The target was 3-hydroxyacyl-[acyl-carrier-protein] dehydratase from Bacteroidota.

Target sequence: MELLNNFYKIINLYETESDKLLALVKIDKFHPIFKGHFPNHPVTPGVCTMQIIKELSEKWAGESLILKTARNVKFMAIINPELNEDVEFELQLEPVNDNEFSVKSTVSIENNPALKFSGIFQKV

Starting minibinder sequence: SKEEVSPEELLLIVKNAAPLDEEFAELQQKLADILKKEPEKFSQEKRKKISKLLEFYAIGIFKIKPKEEIEKITEETKKELEKILN

This is the structural model for those sequences.
Amino acid sequence: MELLNNFYKIINLYETESDKLLALVKIDKFHPIFKGHFPNHPVTPGVCTMQIIKELSEKWAGESLILKTARNVKFMAIINPELNEDVEFELQLEPVNDNEFSVKSTVSIENNPALKFSGIFQKV
Amino acid sequence: SKEEVSPEELLLIVKNAAPLDEEFAELQQKLADILKKEPEKFSQEKRKKISKLLEFYAIGIFKIKPKEEIEKITEETKKELEKILN
């Protein structure tokens, strides 16, 4: 899947506790996905934001993951990279068993939540 | 998940849906326009139905890796959205 080719870059990545990860991410407002979504009004698709959560989780785990279960997805605001280049990712990551991690994430712009996600990732 | 979906909440859900082809993007824009200008056209039952459909679509795309399966869920979602709009 190549939805996120050159979509974002990690500006800052920081572990505050053994199971908590904070990331500052810059979304490329010129990425082709924004061309039709929406003209003059770019909106980051929620699935792209969730893919970043997955890729941050993979970086923390040191290995590839797949989504086993999505428990909850809540859309709370629009992420428009022309207005807010910097997007804040907070991940709470906990092992469920040898092969699975629980994730709870809040994605924010200027300290205001835009998306909340919870689910279980599985090692590949 | 909530049993009630306001027009404002649905608009956020609609705008967050991935526009994987131009036909989907057009439906998405049409839904957004109706929700902004004429929200009363969607009953609470219709708003709930659209919200669930788009949540399933988002999760499905996120979980699905083969291109063929992504295309299938996209086409099914477009078909259901067209039914709701007509």

All structures and effects on binding described here were computed predictions, not measurements.

## Trial 1: K36->E

Binder K36, in helix 2, had no lasting contact with the target. With K36->E, predicted binding improved, and this design became the template, the running best on which further edits were made. The glutamate also stayed clear of the target, so the contacts did not explain the gain.

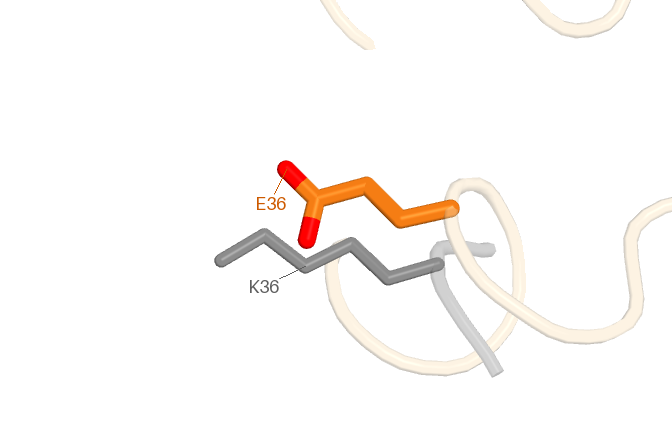
K36->E, with no target residue near enough to draw; close-ups show the old side chain in gray, the new in orange and any target residues in blue. These views use one predicted model apiece and draw its polar contacts as dashes; a bond that most other predictions lack is treated as absent in the text.

## Trial 2: K15->N + Q28->Y

Binder K15, in helix 1, made a backbone hydrogen bond to target H37 and lay against target F38 and I78. Binder Q28 met the same F38 from helix 2. The double edit ranked far worse and was dropped. The binder could no longer be placed reliably on the target. Disturbed packing around F38 was a plausible cause, but neither edit could be singled out.

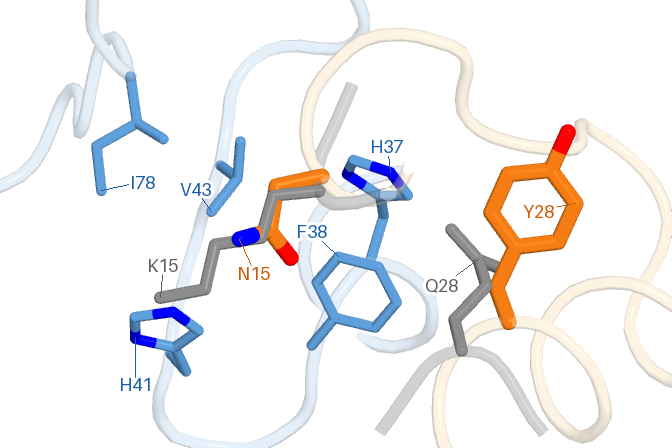
K15->N + Q28->Y, with target H37, F38, H41, V43 and I78.

## Trial 3: K46->I + A58->S

Both edits lay in binder helix 3. K46 had no consistent target contact, while A58 shared a backbone hydrogen bond with target V47 and touched target F75. The pair was predicted to strengthen binding, and both entered the template.

I46 remained off the interface, and S58 only grazed target V47 and M50. Relative to the previous template, binder Q29, I59 and F62 picked up contacts with target F38, A70 and F117, respectively. The binder may have settled more snugly, though the share of each edit was unknown.

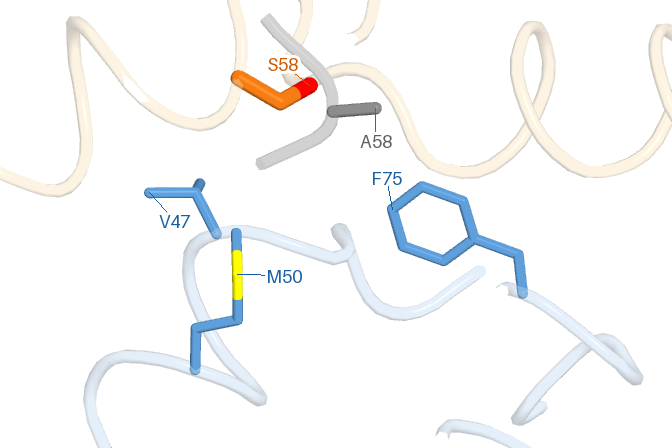
A58->S, with target V47, M50 and F75.

## Trial 4: E55->K

Binder E55, in helix 3, only brushed target V73. Reversing its charge greatly reduced predicted binding, so the glutamate stayed. K55 was just as peripheral, but binder I59 lost target A70, and binder F62 lost target M50 and Q51. New contacts with target V43, P45 and V47 evidently did not compensate. The charge change may have altered how helix 3 sat on the target.

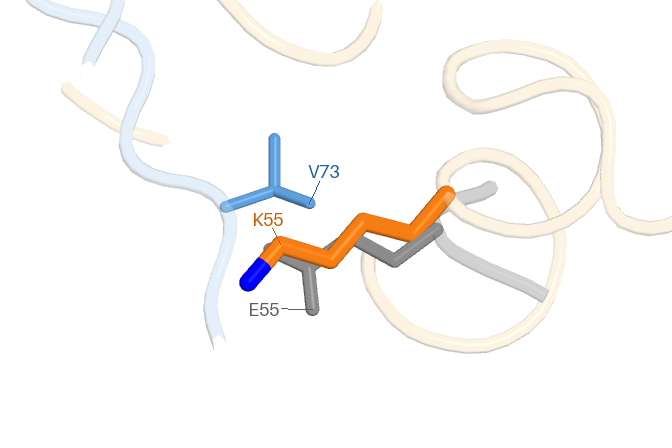
E55->K, with target V73.

## Trial 5: L20->Q

Binder L20, in the loop after helix 1, rested against target L3. Predicted binding was essentially unchanged with glutamine, and the template kept leucine. Q20 found no regular partner, and binder Q29 lost its contact with target F38. The hydrophobic contact near the target's N-terminus therefore seemed to contribute little.

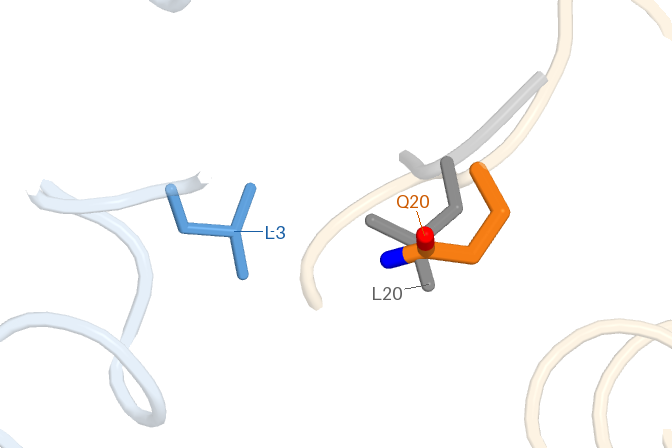
L20->Q, with target L3.

## Trial 6: A18->P + Q29->D

The binder's loop residue A18 lightly touched target P45 and V47, and its helix 2 residue Q29 leaned on target F38. Together, the edits were predicted to destabilize the complex greatly, and neither was kept. P18 sat against V47 and D29 still reached F38, so the contacts offered no explanation. Proline may have strained the loop, or aspartate, a charged and poor helix former, may have suited its site badly.

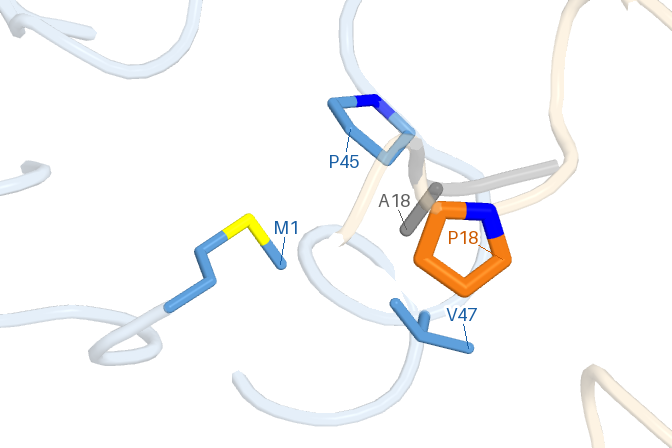
A18->P, with target M1, P45 and V47.

## Trial 7: P19->S + I59->V

Binder P19, in the loop, lay against target H37, while binder I59, in helix 3, contacted target A70 and V73. This variant was predicted to bind far worse and was set aside. S19 kept H37, but V59 held only A70. Binder I13, K15 and N16 also lost their packing with target F75, F38 and G46, respectively. A more flexible loop, a smaller hydrophobic side chain or both could have loosened the interface.

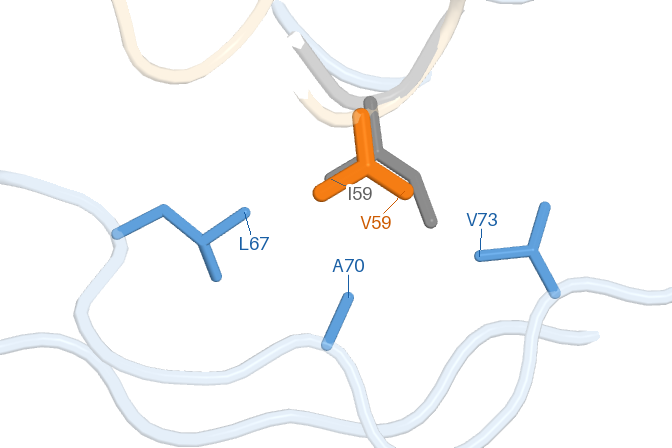
I59->V, with target L67, A70 and V73.

## Trial 8: I59->L

This edit moved the side-chain branch of binder I59, which sat against target A70 and V73, without changing its size. The design ranked worse, and isoleucine remained. L59 only skimmed those residues, suggesting that in this template the shape of the side chain mattered as well as its hydrophobicity.

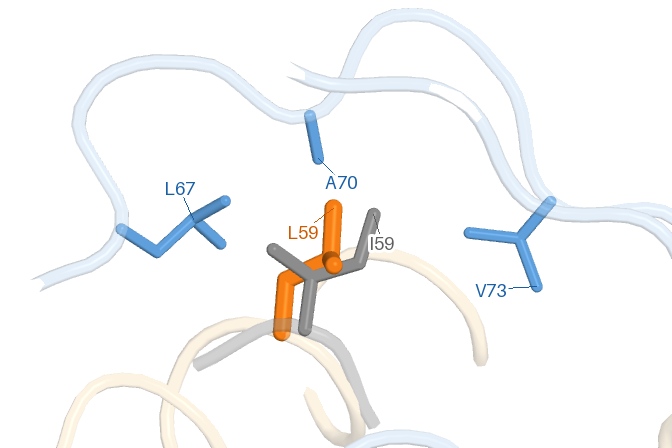
I59->L, with target L67, A70 and V73.

## Trial 9: L12->I

Binder L12, in helix 1, covered target F75, M76, A77 and I78. Isoleucine was predicted to stabilize the complex and was carried forward. I12 retained F75, M76 and A77 but gave up I78, while target F75 gained binder S58 as a neighbor and lost binder I13. Branching closer to the backbone may have fitted this hydrophobic stretch better.

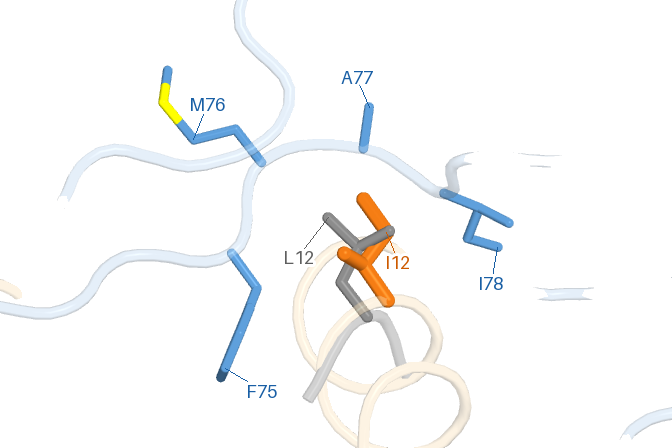
L12->I, with target F75, M76, A77 and I78.

## Trial 10: N16->E

Binder N16, at the end of helix 1, nestled against target G46 and F75 and formed a backbone-to-backbone hydrogen bond with G46. Predicted binding was sharply reduced by glutamate, and the edit was discarded. E16 kept those contacts and even added a hydrogen bond to the G46 backbone. The contacts alone did not account for the loss, but partly burying a negative charge may have cost more than the extra bond returned.

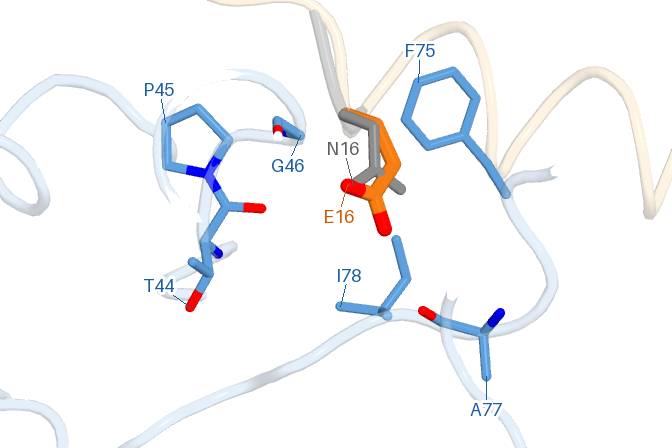
N16->E, with target T44, P45, G46, F75, A77 and I78.

## Trial 11: I12->R + K63->E

Binder I12 lay on target F75, M76 and A77. Binder K63, in helix 3, touched target L67 and hydrogen-bonded to the backbone of target K68. The combination ranked far worse, leaving the template as it was. No dependable binding arrangement emerged. Arginine brought a charge to a hydrophobic patch, and glutamate could not donate a side-chain hydrogen bond as lysine could; either might have been responsible.

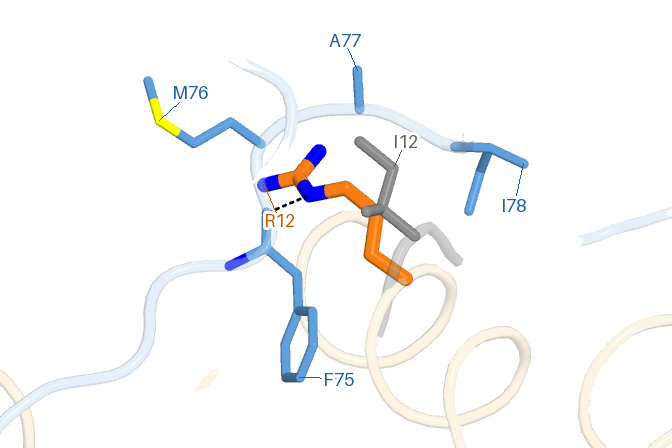
I12->R, with target F75, M76, A77 and I78.

## Trial 12: Q28->S

Binder Q28 reached from helix 2 to target F38. Shortening it to serine was predicted to weaken binding, so glutamine was retained. S28 made no lasting target contact, and binder F62 lost target V47, although binder N16 gained a hydrogen bond to the backbone of target A77. Serine was probably too short to reach the F38 ring.

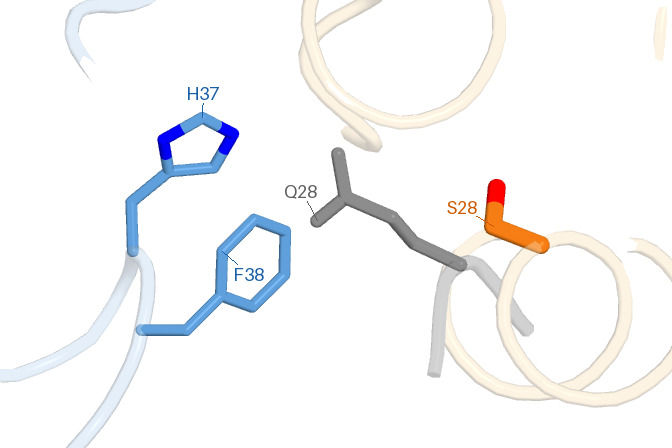
Q28->S, with target H37 and F38.

## Trial 13: N16->S + Q29->A

These edits trimmed binder N16, which met target G46 and F75, and binder Q29, which met target F38. The resulting design was predicted to bind much worse and was not adopted. S16 preserved the backbone hydrogen bond and the F75 contact but no longer fitted closely against G46, and A29 scarcely reached F38. Thinner packing at either site, or both, was a likely cause.

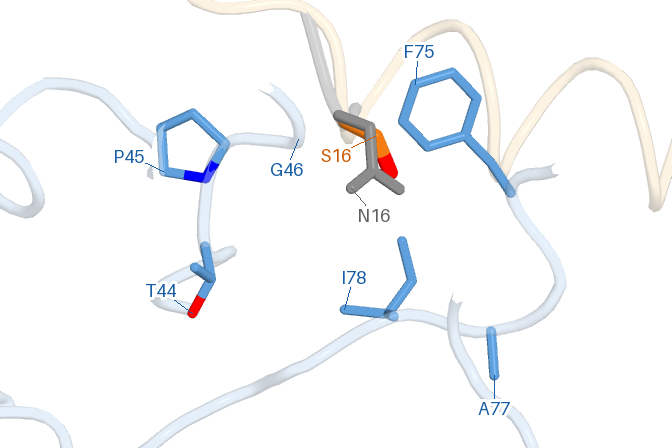
N16->S, with target T44, P45, G46, F75, A77 and I78.

## Trial 14: I12->M

Binder I12, against target F75, M76 and A77, was exchanged for a longer, unbranched hydrophobic residue. Methionine ranked far worse, and isoleucine stayed. M12 touched the same residues, so lost contacts were not the explanation. Since isoleucine had also outranked leucine, the site seemed to favor a compact, less flexible side chain.

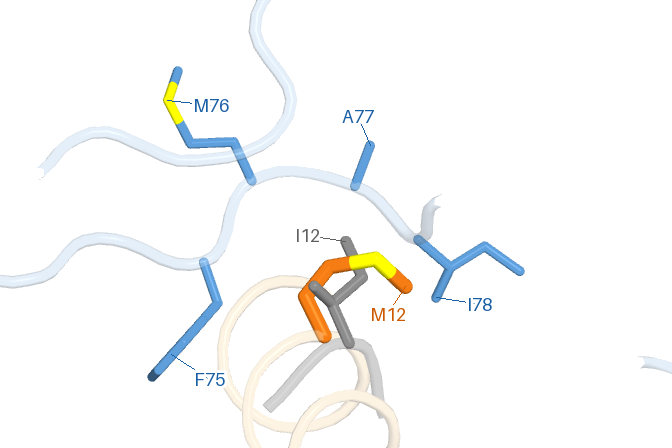
I12->M, with target F75, M76, A77 and I78.

## Trial 15: Q29->Y

An aromatic ring replaced binder Q29, which bordered target F38. Predicted binding was reduced, and the template kept glutamine. Y29 maintained the F38 contact and added a hydrogen bond to the backbone of target G36, while binder I13 and A17 gained contacts with target F75 and H37, respectively. These gains left the outcome unexplained, though the bulkier ring may have been awkward to accommodate.

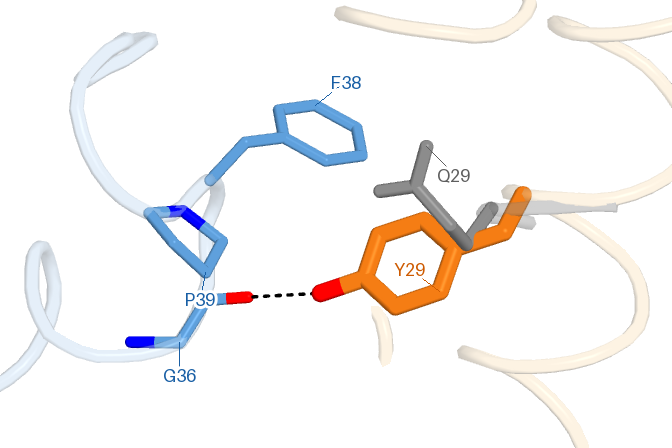
Q29->Y, with target G36, F38 and P39.

## Trial 16: I61->E

Binder I61, in helix 3, made a hydrophobic contact with target V47. Glutamate was predicted to destabilize the complex severely and was not carried forward. E61 no longer engaged the target, and the binder shifted. Its F62 lost target M50, K54 and L67, while its K15, A17 and A18 found new contacts. The isoleucine had probably helped to hold helix 3, and with it F62, in place.

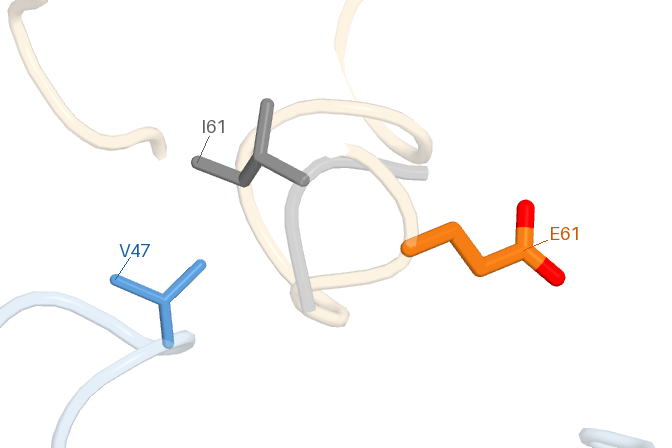
I61->E, with target V47.

## Trial 17: K15->T + F62->W

Binder K15 engaged target H37, F38 and I78. Binder F62, in helix 3, occupied a largely hydrophobic pocket formed by target V47, M50, Q51, K54, L67, F117 and F121. The pair greatly reduced predicted binding and was dropped. The binder's position became too uncertain to assign contacts. Tryptophan may have been too large for the pocket, but a penalty from threonine in helix 1 could not be excluded.

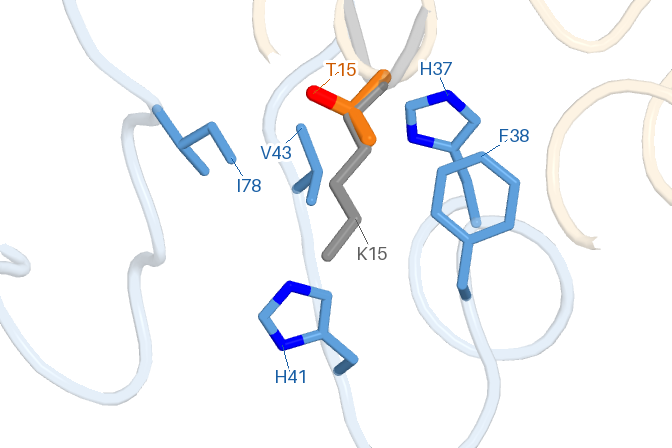
K15->T, with target H37, F38, H41, V43 and I78.

## Trial 18: I59->T

In this template, binder I59 rested on target V73. With the smaller, polar threonine the design ranked far worse, so isoleucine was kept. T59 still met V73, but binder F62 lost target F117 and F121, and binder K63 lost target L67. Hydrophobic bulk at position 59 appeared to support the seating of these helix 3 neighbors.

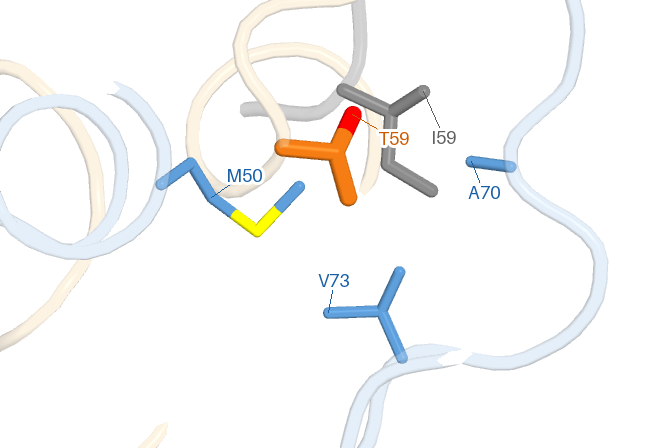
I59->T, with target M50, A70 and V73.

## Trial 19: K15->L + I59->L

Leucine replaced both binder K15, which contacted target H37, F38 and I78, and binder I59, which contacted target V73. Predicted binding was about the same, and the template stood.

L15 reproduced the backbone hydrogen bond and packing of lysine, suggesting that the positive charge was dispensable. L59 spread across target M50, A70, N72, V73 and F117, unlike its faint contact in trial 8, where it ranked worse. Either K15->L or the intervening L12->I might have made the difference.

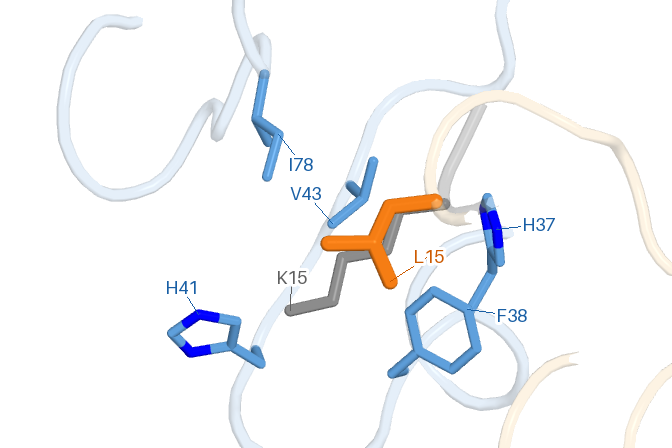
K15->L, with target H37, F38, H41, V43 and I78.

## The final design and what the target favored

The best design came from trial 9. It carried L12->I + K36->E + K46->I + A58->S, ranked far better than the start and had a confidently predicted interface.

Final sequence: SKEEVSPEELLIIVKNAAPLDEEFAELQQKLADILEKEPEKFSQEIRKKISKLLEFYSIGIFKIKPKEEIEKITEETKKELEKILN

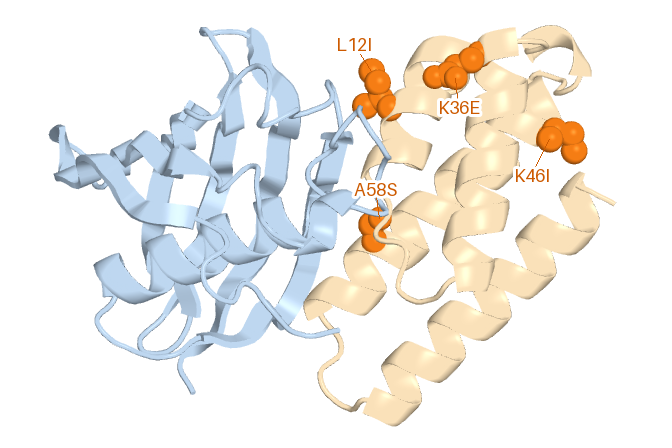
The final complex, with the target in pale blue, the binder in pale orange and side chains that differ from the start as orange spheres.

The predictions favored a hydrophobic face on binder helix 3, with F62 in the pocket around target M50, L67 and F117, supported by isoleucines at binder positions 59 and 61 against target V73 and V47. Binder K63 added a hydrogen bond to the target K68 backbone, and glutamate was strongly preferred to lysine at binder position 55. Binder S58 bordered target F75, though its benefit was seen only together with K46->I.

On binder helix 1, the predictions favored isoleucine over leucine or methionine at position 12, against target F75 to A77, and neutral asparagine at position 16, beside target G46. Binder position 15 seemed to need an aliphatic stretch reaching target F38 and I78 more than a charge. Glutamines at binder positions 28 and 29 suited F38 best among the residues tried, whereas binder position 20 tolerated a polar replacement.

The predictions argued against polar or charged residues at binder positions 59 and 61, a negative charge at 16, a short side chain at 28 and tyrosine at 29. Enlarging binder F62, charging position 12, reversing the charge at 63 and adding or removing loop prolines also looked risky, although each was tried only alongside another edit. An extra hydrogen bond was not, by itself, a sign of better predicted binding.